The target is the GIY-YIG domain of UvrABC system protein C from Christiangramia forsetii, a protein of nucleotide excision repair. The site spans two helices, adjoining loops and a strand, and the binder is an antibody Fv. All structures and binding outcomes described here are computed, not measured.

Target sequence: NSPGVYQYFDKNGKILYVGKAKNLKKRVTSYFNKNHDSHRIGVMVKKICEIKHIVVASETDALLLENNLIKKHQPRFNV

Starting design: VH: QVQLVQSGAEVKKPGASVKVSCKASGYTFAFHFMHWVRQAPGQGLEWMGYILPSLDIIKYNEKFKGKATMTSDTSASTAYMELSSLRSDDTAVYYCARQRSIISPFAYWGQGTTVTVSS VL: DIVMTQSPSTLSASVGDRVTITCKASQSIGDDLAWYQQKPGKAPKLLISDASTLESGVPSRFSGSGSGTEFTLTISSLQPDDFATYFCQQYYTDHLTFGQGTKLEIK

Co-folded model of the target and the binder:
């Protein structure tokens, strides 16, 4: 229920994906329903072992942080 | 080495409550889902729900909504399950369990906590 | 909810026998199926993941097969240590369900 950035990691601690959300709980929860329309997302979800997040003050801050973390880590499942 | 160590056996009267603990070690407790599984005497396994401590994401099997309350204490690396308004049919072994990855089977199990509800 | 139905409920067999336990899902679950062994007073032990992947330390006489809705656990040559109850479990959705169990007894 807070805006922020979430990060998915595999069993070896390697970052898989960085995303942003207006509501972190709702967004992260949605990944763990049944199979997704995207086969690529389905493959990613099967690899997730750890879920970390960072709460921020605003959606603008979430966007900026997401962009910075994507550039820094170049996660496999981000475009 | 992942270990899940549960609290000891409990004997309770109908109408009481009980809080079972599951202390985790060997991994970062807050970032992994913890599940609870029940097994009544001589019966099969029933999934009760899960909690992700970092985001306080909780899902209950509908059968156990209102009966079970899952919480955690990340500073103690401990998950809890409280059972309220105990009845004799709540008598069971209660396990905590963790998947290896999120969409995977339970690779790690606690030793189980026997809760006996008798008058 | 995805219902998992095991057969048989009880299986009597002798040491050295080949035994097969089946598990049927009420809808397709791909290969998101596990098998567990449980002995009295003990927590379940994971044997097989992803329908057919043998867990580390599990004897090679155990094997799993199947996909979609029908799955089997096979023990190729039954040993005394294998008399236990066996459960299948789907993890296709985040509402996890188990089969009702198959008790493997000595004949």
């Amino acid at each position: 229920n807070s805006p922020g950035v979430y990060q998915y990691f595999d069993k070896n601690g390697k970052i898989l994906y960085v995303g942003k959300a207006k509501n972190l709980k709702k967004r992260v929860t949605s990944y763990f329903n049944k199979n997704h329309d995207s086969h690529r997302i389905g493959v990613m979800v099967k690899k997730i072992c750890e879920i970390k997040h960072i709460v921020v003050a605003s959606e603008t801050d979430a966007l900026l942080l997401e962009n910075n973390l994507i550039k820094k880590h170049q996660p496999r499942f981000n475009v | 080495q992942v270990q899940l160590v549960q609290s000891g056996a409990e004997v309770k009267k109908p109408g009481a409550s009980v809080k079972v603990s599951c202390k985790a070690s060997g991994y970062t407790f807050a970032f992994h889902f913890m599940h609870w599984v029940r097994q009544a005497p001589g019966q099969g396994l029933e999934w009760m729900g899960y909690i992700l401590p970092s985001l306080d994401i909780i899902k209950y099997n509908e059968k156990f909504k209102g009966k079970a309350t899952m919480t955690s204490d990340t500073s103690a690396s401990t998950a809890y399950m409280e059972l309220s308004s105990l009845r004799s049919d709540d008598t069971a072994v209660y396990y905590c369990a963790r998947q290896r990855s999120i969409i995977s089977p339970f690779a790690y199990w606690g030793q189980g906590t026997t809760v006996t509800v008798s008058s | 909810d995805i219902v998992m139905t095991q057969s048989p409920s009880t299986l009597s067999a002798s040491v050295g026998d080949r035994v097969t336990i089946t598990c049927k899902a009420s809808q397709s679950i791909g290969d998101d199926l596990a098998w567990y062994q449980q002995k009295p007073g003990k927590a379940p032990k994971l044997l097989i993941s992803d329908a057919s992947t043998l867990e580390s330390g599990v004897p090679s006489r155990f094997s799993g097969s199947g996909s979609g809705t029908e799955f089997t656990l096979t023990i190729s040559s039954l040993q005394p240590d294998d008399f236990a109850t066996y459960f299948c479990q789907q993890y296709y959705t985040d509402h996890l369900t188990f089969g009702q169990g198959t008790k493997l007894e000595i004949k």

Heavy- and light-chain residues carry the prefixes H: and L:, and target residues carry none. Numbering is sequential along each chain. Each variant is made from, and compared with, the best design so far, called the template.

Variant H:p.Phe31Ile/H:p.Ile57Leu/L:p.Asp32Ser alters three binder loops. H:Phe31 lies against Glu50, Ile51 and Lys52 and pairs its backbone with Ile51, H:Ile57 contacts Lys25 and Val28, and L:Asp32 forms a salt bridge with Lys46. Binding is predicted to be far looser than the template's, and the variant is dropped. No reliable pose emerges, so contacts cannot explain the loss.

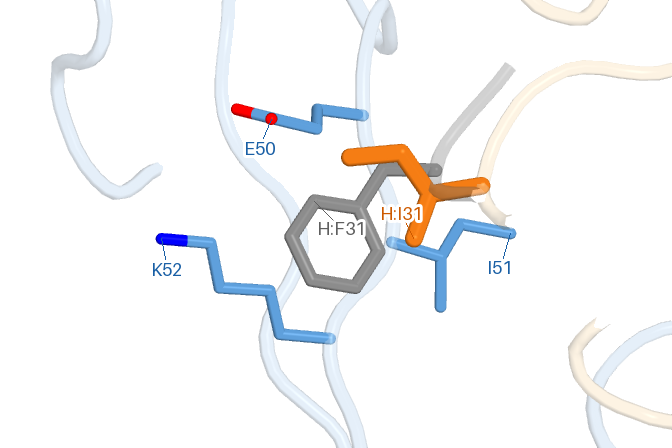
H:p.Phe31Ile beside Glu50, Ile51 and Lys52, with the old side chain gray, the new one orange and target residues blue. These views use one predicted model apiece and draw its polar contacts as dashes; the discussion ignores those that don't recur across predictions.

In H:p.His32Arg/H:p.Ser101Thr, the original histidine hydrogen-bonds to Glu50 and the Cys49 backbone, and the serine to the Lys46 backbone. The pair seems to help predicted binding greatly and becomes the template. H:Arg32 stays against Cys49 and forms a salt bridge with Glu50, while H:Thr101 touches Cys49. Pairing a positive charge with this acidic residue plausibly contributes, although neither mutation is isolated.

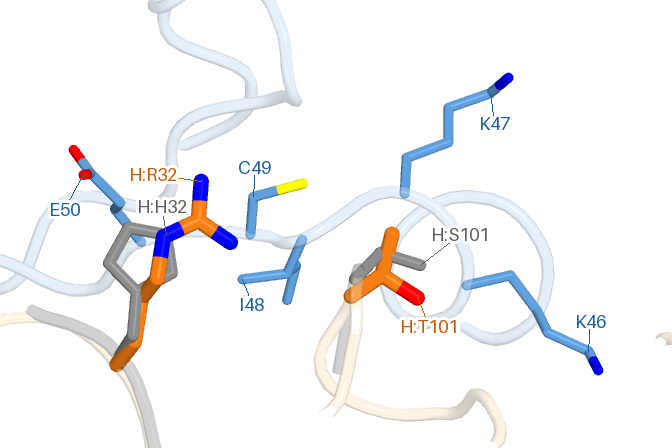
H:p.His32Arg/H:p.Ser101Thr along the target stretch from Lys46 to Glu50.

H:p.Phe33Val/H:p.Ser54Val/H:p.Asp56Asn replaces a ring resting on Phe32 and Ile51, a serine grazing Ile51 and His53, and an aspartate now only brushing Lys25. It is computed to be affinity-enhancing, and all three mutations are carried forward. H:Val33 still touches Phe32, H:Asn56 makes a backbone hydrogen bond with Lys25, and H:Thr101 shifts from Cys49 onto Lys46, Lys47 and Ile48. The smaller H:Val33 may let the neighboring loops settle more closely.

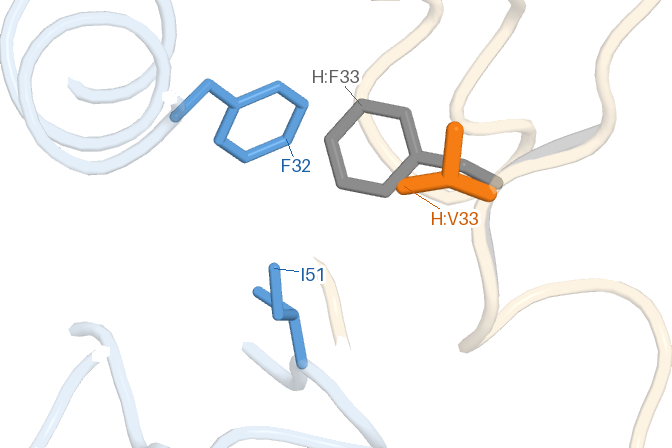
H:p.Phe33Val next to target Phe32 and Ile51.

H:p.Phe31Asn/H:p.Thr101Ser removes the ring over Glu50, Ile51 and Lys52 and trims the threonine against Lys46, Lys47 and Ile48. The modeled complex suggests that this loosens binding, so the template stands. H:Asn31 keeps the same partners, but H:Ser101 moves to Cys49, H:Arg32 loses its salt bridge and H:Ile102 leaves Phe32. A small polar side chain may support the strand contact less well than a broad ring.

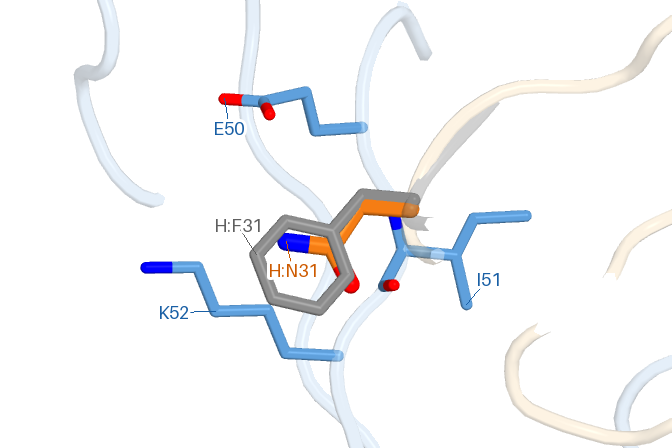
H:p.Phe31Asn with Glu50, Ile51 and Lys52.

H:p.Phe31Ser/H:p.Thr101Ser/L:p.Thr93Ser changes the same two heavy-chain contacts and a light-chain threonine with no stable partner. The prediction is reduced binding, and nothing is retained. H:Ser31 hydrogen-bonds to Glu50 and keeps the backbone pairing, but no longer packs against Ile51. The salt bridges from H:Arg32 to Glu50 and L:Asp50 to Lys46 disappear. The added hydrogen bond apparently does not make up for these losses.

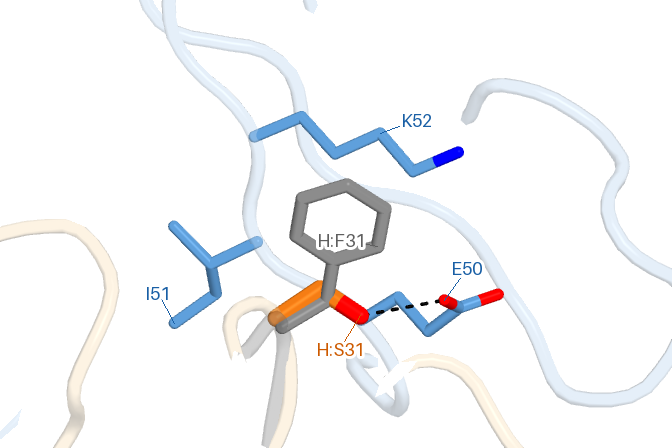
H:p.Phe31Ser facing Glu50, Ile51 and Lys52.

In H:p.Leu55Gln/H:p.Arg100Ile/H:p.Ile102Val, the outgoing leucine contacts Val28 and His53, the arginine skims Ile48 and Cys49, and the isoleucine sits on Phe32 and Ile48. Far looser binding is expected, and the template is kept. H:Gln55 hydrogen-bonds with Lys25 and His53 but leaves Val28, while H:Ile100 and H:Val102 retain the old partners. Reduced hydrophobic burial is a possible cause, as is losing the arginine.

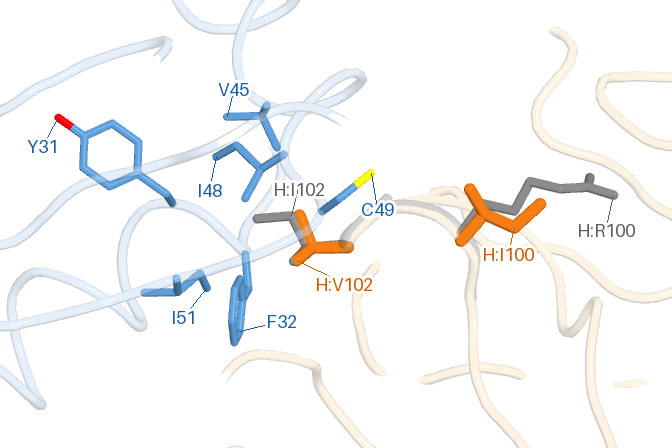
H:p.Ile102Val/H:p.Arg100Ile near Phe32, Val45, Ile48 and Cys49.

H:p.Arg32His/H:p.Ile103Gln/L:p.Leu96Ala replaces the arginine paired with Glu50, an isoleucine on Val45 and Lys46, and a leucine without steady target contact. Together they seem not to matter for predicted binding and are not adopted. H:His32 touches Cys49 and Glu50 without a salt bridge, and H:Gln103 contacts Lys46 and hydrogen-bonds to Lys34. A loss and a gain may cancel.

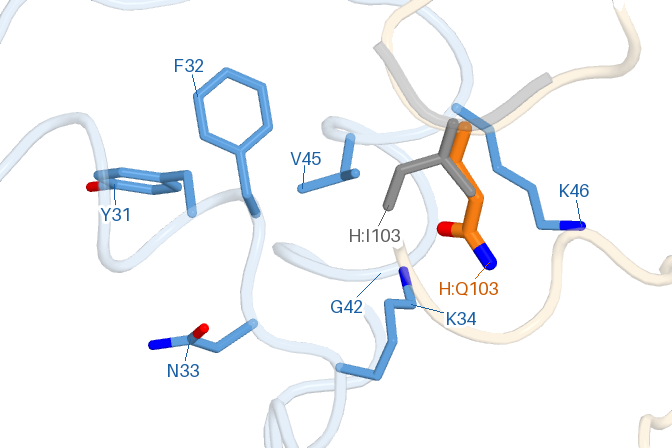
H:p.Ile103Gln among Phe32, Lys34, Val45 and Lys46.

H:p.Val33Trp/L:p.Tyr92Arg exchanges a valine touching Phe32 and a tyrosine touching Lys34. It is predicted to be strongly affinity-reducing and is discarded. With no dependable pose, any reason is conjecture: tryptophan may crowd Phe32, and arginine may be repelled by Lys34.

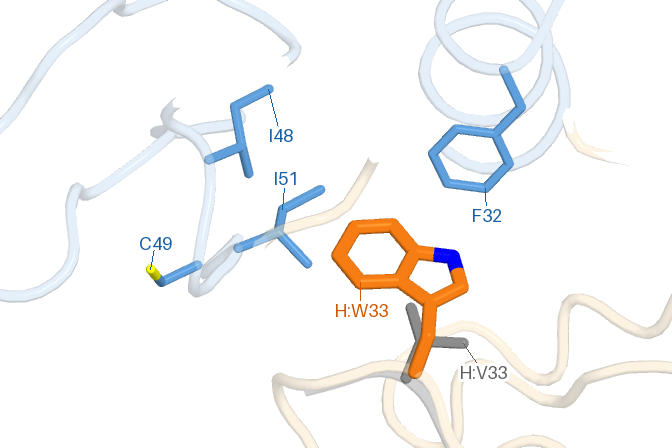
H:p.Val33Trp with target Phe32, Ile48, Cys49 and Ile51.

In H:p.Thr28His/L:p.Asp32Tyr/L:p.Asp94Met, the original threonine just reaches Glu50, L:Asp32 forms salt bridges with Lys34 and Lys46, and L:Asp94 rests on Phe32. Modeling suggests looser binding, leaving the template unchanged. H:His28 hydrogen-bonds to Glu50, L:Met94 remains on Phe32, and L:Tyr32 contacts both lysines, hydrogen-bonding to Lys34. A neutral ring probably serves these positive charges less well than a carboxylate.

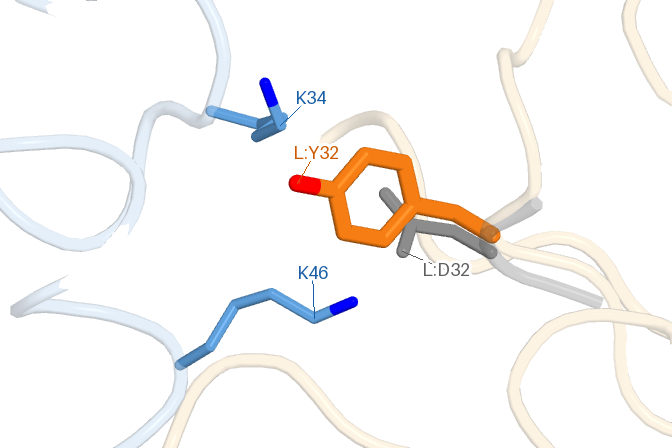
L:p.Asp32Tyr beside Lys34 and Lys46.

H:p.Leu55Thr/H:p.Arg100Tyr alters the leucine on Val28 and His53 and the arginine at the edge of Ile48 and Cys49. The computed result is sharply reduced binding, and the template stays. H:Thr55 touches Leu24 and His53 but not Val28, and H:Tyr100 only grazes Cys49. Elsewhere, H:Val33 leaves Phe32 and H:Ile103 leaves Lys46. Leucine's reach may matter, but its effect is again inseparable from the arginine's.

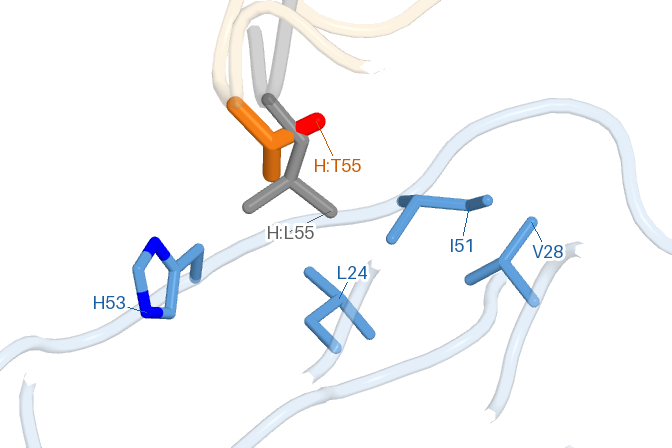
H:p.Leu55Thr with Leu24, Val28, Ile51 and His53.

H:p.Arg32Leu/H:p.Ile102Trp removes the charge paired with Glu50 and enlarges the residue on Phe32 and Ile48. The variant is modeled as far looser than the template and is rejected. H:Trp102 additionally reaches Tyr8, Val28, Val45 and Ile51, yet H:Leu32 keeps only Cys49, and H:Phe31 loses Ile51 and Lys52, including its backbone pairing. Extra hydrophobic contact seemingly cannot compensate for a weakened hold on the strand.

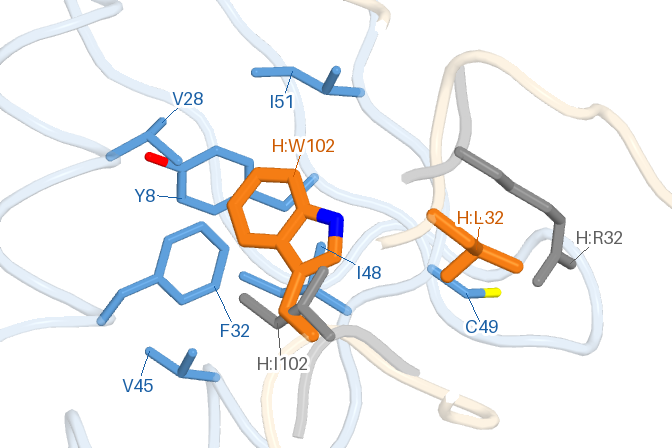
H:p.Ile102Trp/H:p.Arg32Leu with Tyr8, Val28, Phe32, Val45, Ile48, Cys49 and Ile51.

In H:p.Asn56Trp/H:p.Ile57Ser, the asparagine being replaced makes a backbone hydrogen bond with Lys25, and the isoleucine covers Lys25 and Val28. The pair seems to hurt predicted binding severely and is not kept. The complex cannot be placed with confidence, so lost nonpolar cover on this helix is only a possible explanation.

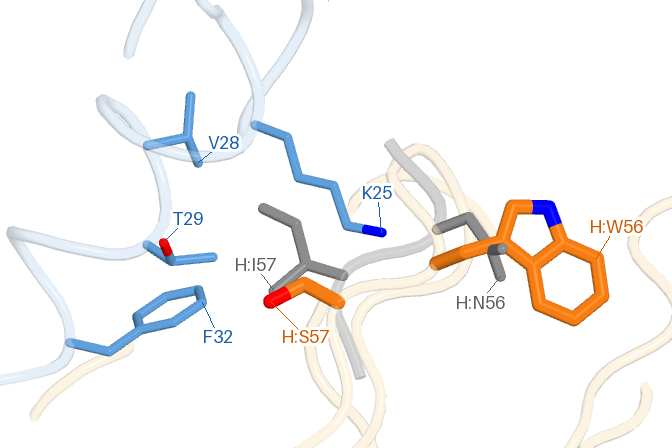
H:p.Ile57Ser/H:p.Asn56Trp near Lys25, Val28, Thr29 and Phe32.

H:p.Phe31Ser/H:p.Arg32His/H:p.Thr101Ser changes the ring on the strand, the salt-bridge partner of Glu50 and the threonine against Lys46, Lys47 and Ile48. It is computed to be strongly affinity-reducing, and the template holds. H:Ser31 hydrogen-bonds to the Ile51 backbone but loses Lys52, H:His32 makes no salt bridge, and H:Ser101 keeps only its bond to the Lys46 backbone. The drop exceeds that of the earlier H:Ser31 variant, suggesting that arginine helps in this setting.

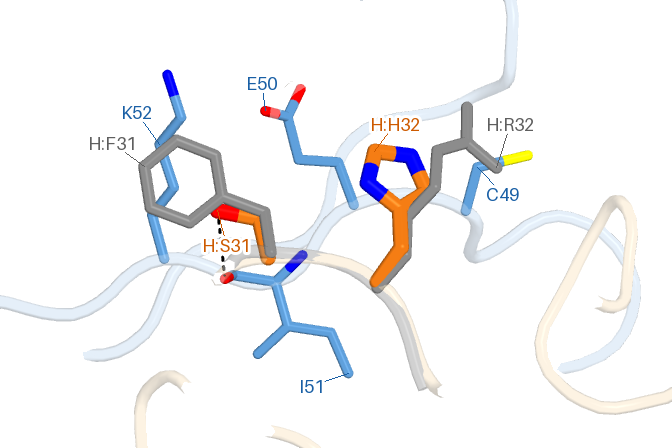
H:p.Phe31Ser/H:p.Arg32His along Cys49, Glu50, Ile51 and Lys52.

H:p.Ile103Gln/L:p.Thr93Ser replaces the isoleucine on Val45 and Lys46 and a threonine lacking any lasting contact. The modeled complex suggests slightly tighter binding, and this variant becomes the template. H:Gln103 lies against Lys34 and Lys46, and L:Ser93 brushes Lys34, although L:Asp50 loses its salt bridge to Lys46. A polar amide may suit these lysines a little better than a hydrocarbon.

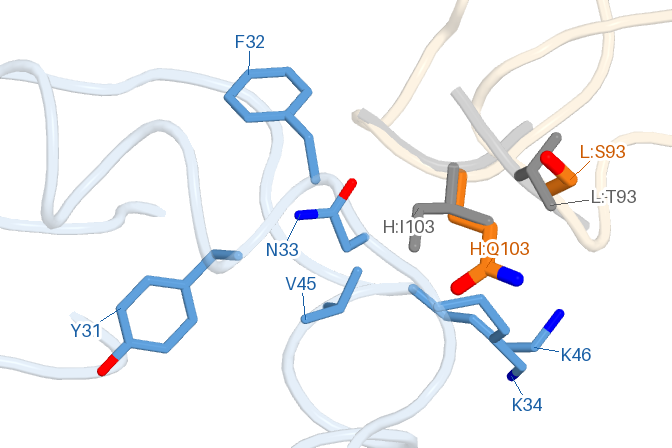
H:p.Ile103Gln/L:p.Thr93Ser with Phe32, Lys34, Val45 and Lys46.

H:p.Phe31Trp/H:p.Tyr50Trp enlarges the ring over Glu50, Ile51 and Lys52 and another on Phe32. The prediction is essentially unchanged binding, so neither mutation is adopted. H:Trp31 keeps Glu50, Lys52 and the backbone pairing, though not the packing against Ile51, and H:Trp50 stays on Phe32. Both positions appear to tolerate a larger aromatic residue.

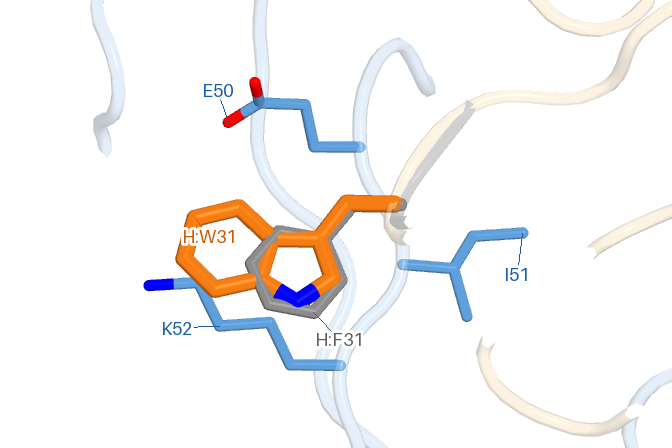
H:p.Phe31Trp beside Glu50, Ile51 and Lys52.

In H:p.Arg32Trp/H:p.Asn56Asp, the outgoing arginine contacts Cys49 and pairs with Glu50, and the asparagine makes a backbone hydrogen bond with Lys25. Binding is expected to be far looser, and the variant is set aside. Its pose is uncertain. Because earlier templates accommodate H:Asp56, the bulky, uncharged tryptophan is the likelier cause.

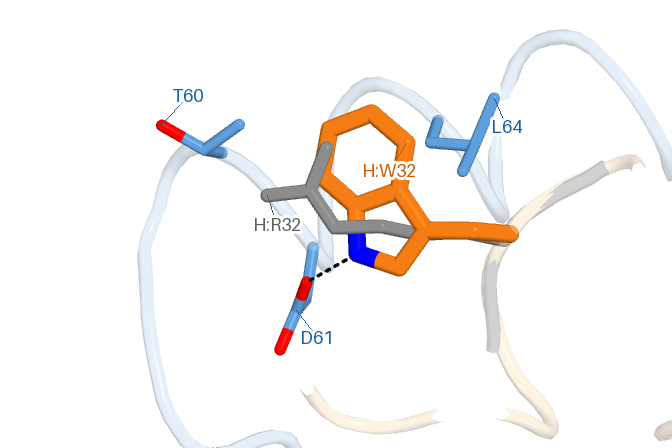
H:p.Arg32Trp, with the old binder laid onto the new pose, near Thr60, Asp61 and Leu64.

H:p.Arg100Ile/H:p.Thr101Gln/L:p.Tyr91Lys affects the arginine skimming Ile48 and Cys49, the threonine bonded to the Lys46 backbone, and a tyrosine with no consistent partner. The set seems to hurt predicted binding and is dropped. H:Ile100 remains peripheral, and L:Lys91 finds no steady contact. H:Gln101 spans Lys46 to Cys49 without the hydrogen bond, while H:Gln103 loses its packing and L:Asp32 its salt bridge with Lys46. Disruption around that lysine may explain the decline.

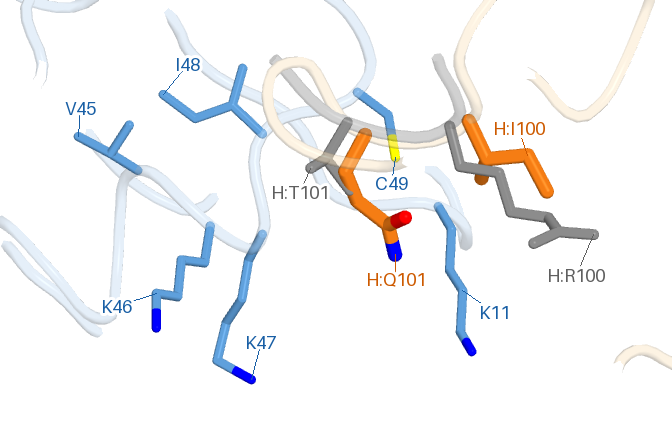
H:p.Thr101Gln/H:p.Arg100Ile with Lys11 and the stretch from Val45 to Cys49.

H:p.Val54Thr/H:p.Thr101Ser changes a valine lightly touching Ile51 and His53 and the threonine on Lys46, Lys47 and Ile48. It is predicted to be affinity-neutral, and the template remains. H:Thr54 hydrogen-bonds to His53, H:Ser101 loses packing but keeps its bond to the Lys46 backbone, and L:Asp50 regains its salt bridge with Lys46. Either the hydroxyl suffices here or the new contacts offset the missing methyl group.

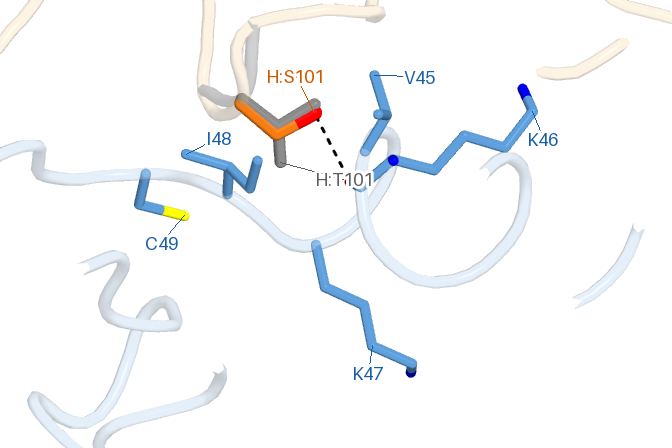
H:p.Thr101Ser along the stretch from Val45 to Cys49.

The best design overall is H:p.His32Arg/H:p.Phe33Val/H:p.Ser54Val/H:p.Asp56Asn/H:p.Ser101Thr/H:p.Ile103Gln/L:p.Thr93Ser. It is predicted to bind far better than the starting design, with a confidently modeled interface.

Final design: VH: QVQLVQSGAEVKKPGASVKVSCKASGYTFAFRVMHWVRQAPGQGLEWMGYILPVLNIIKYNEKFKGKATMTSDTSASTAYMELSSLRSDDTAVYYCARQRTIQSPFAYWGQGTTVTVSS VL: DIVMTQSPSTLSASVGDRVTITCKASQSIGDDLAWYQQKPGKAPKLLISDASTLESGVPSRFSGSGSGTEFTLTISSLQPDDFATYFCQQYYSDHLTFGQGTKLEIK

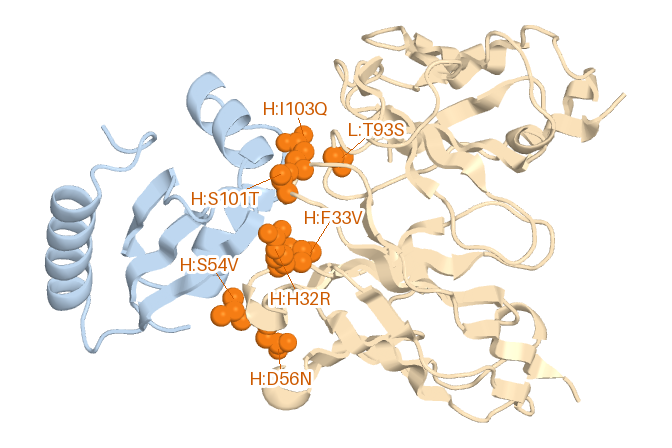
The whole final complex, with the target pale blue, the binder pale orange and side chains that differ from the start as orange spheres.

The predictions favor a binder that holds the target's strand, covers its hydrophobic patch and complements its lysines, although every variant combines mutations and individual roles are inferred. On the strand, they favor an aromatic residue at H:31, backbone-paired with Ile51, and arginine at H:32 opposite Glu50. Over Val28, Phe32 and Ile48, they favor moderately sized aliphatic residues: H:Val33, H:Leu55, H:Ile57 and H:Ile102, whose backbone also pairs with Ile48. Around Lys34 and Lys46, they favor an acid at L:32, a small hydroxyl residue at H:101 and, slightly, glutamine at H:103. H:Arg100 is best retained despite its marginal contacts, since every variant replacing it fares worse.

The predictions disfavor variants with small polar residues at H:31, polar replacements at H:55 or H:57, tryptophan at H:32, H:33 or H:102, or light-chain changes that remove negative charge or add positive charge. Additional contacts do not improve predicted binding when they come at the cost of the backbone pairing with the strand.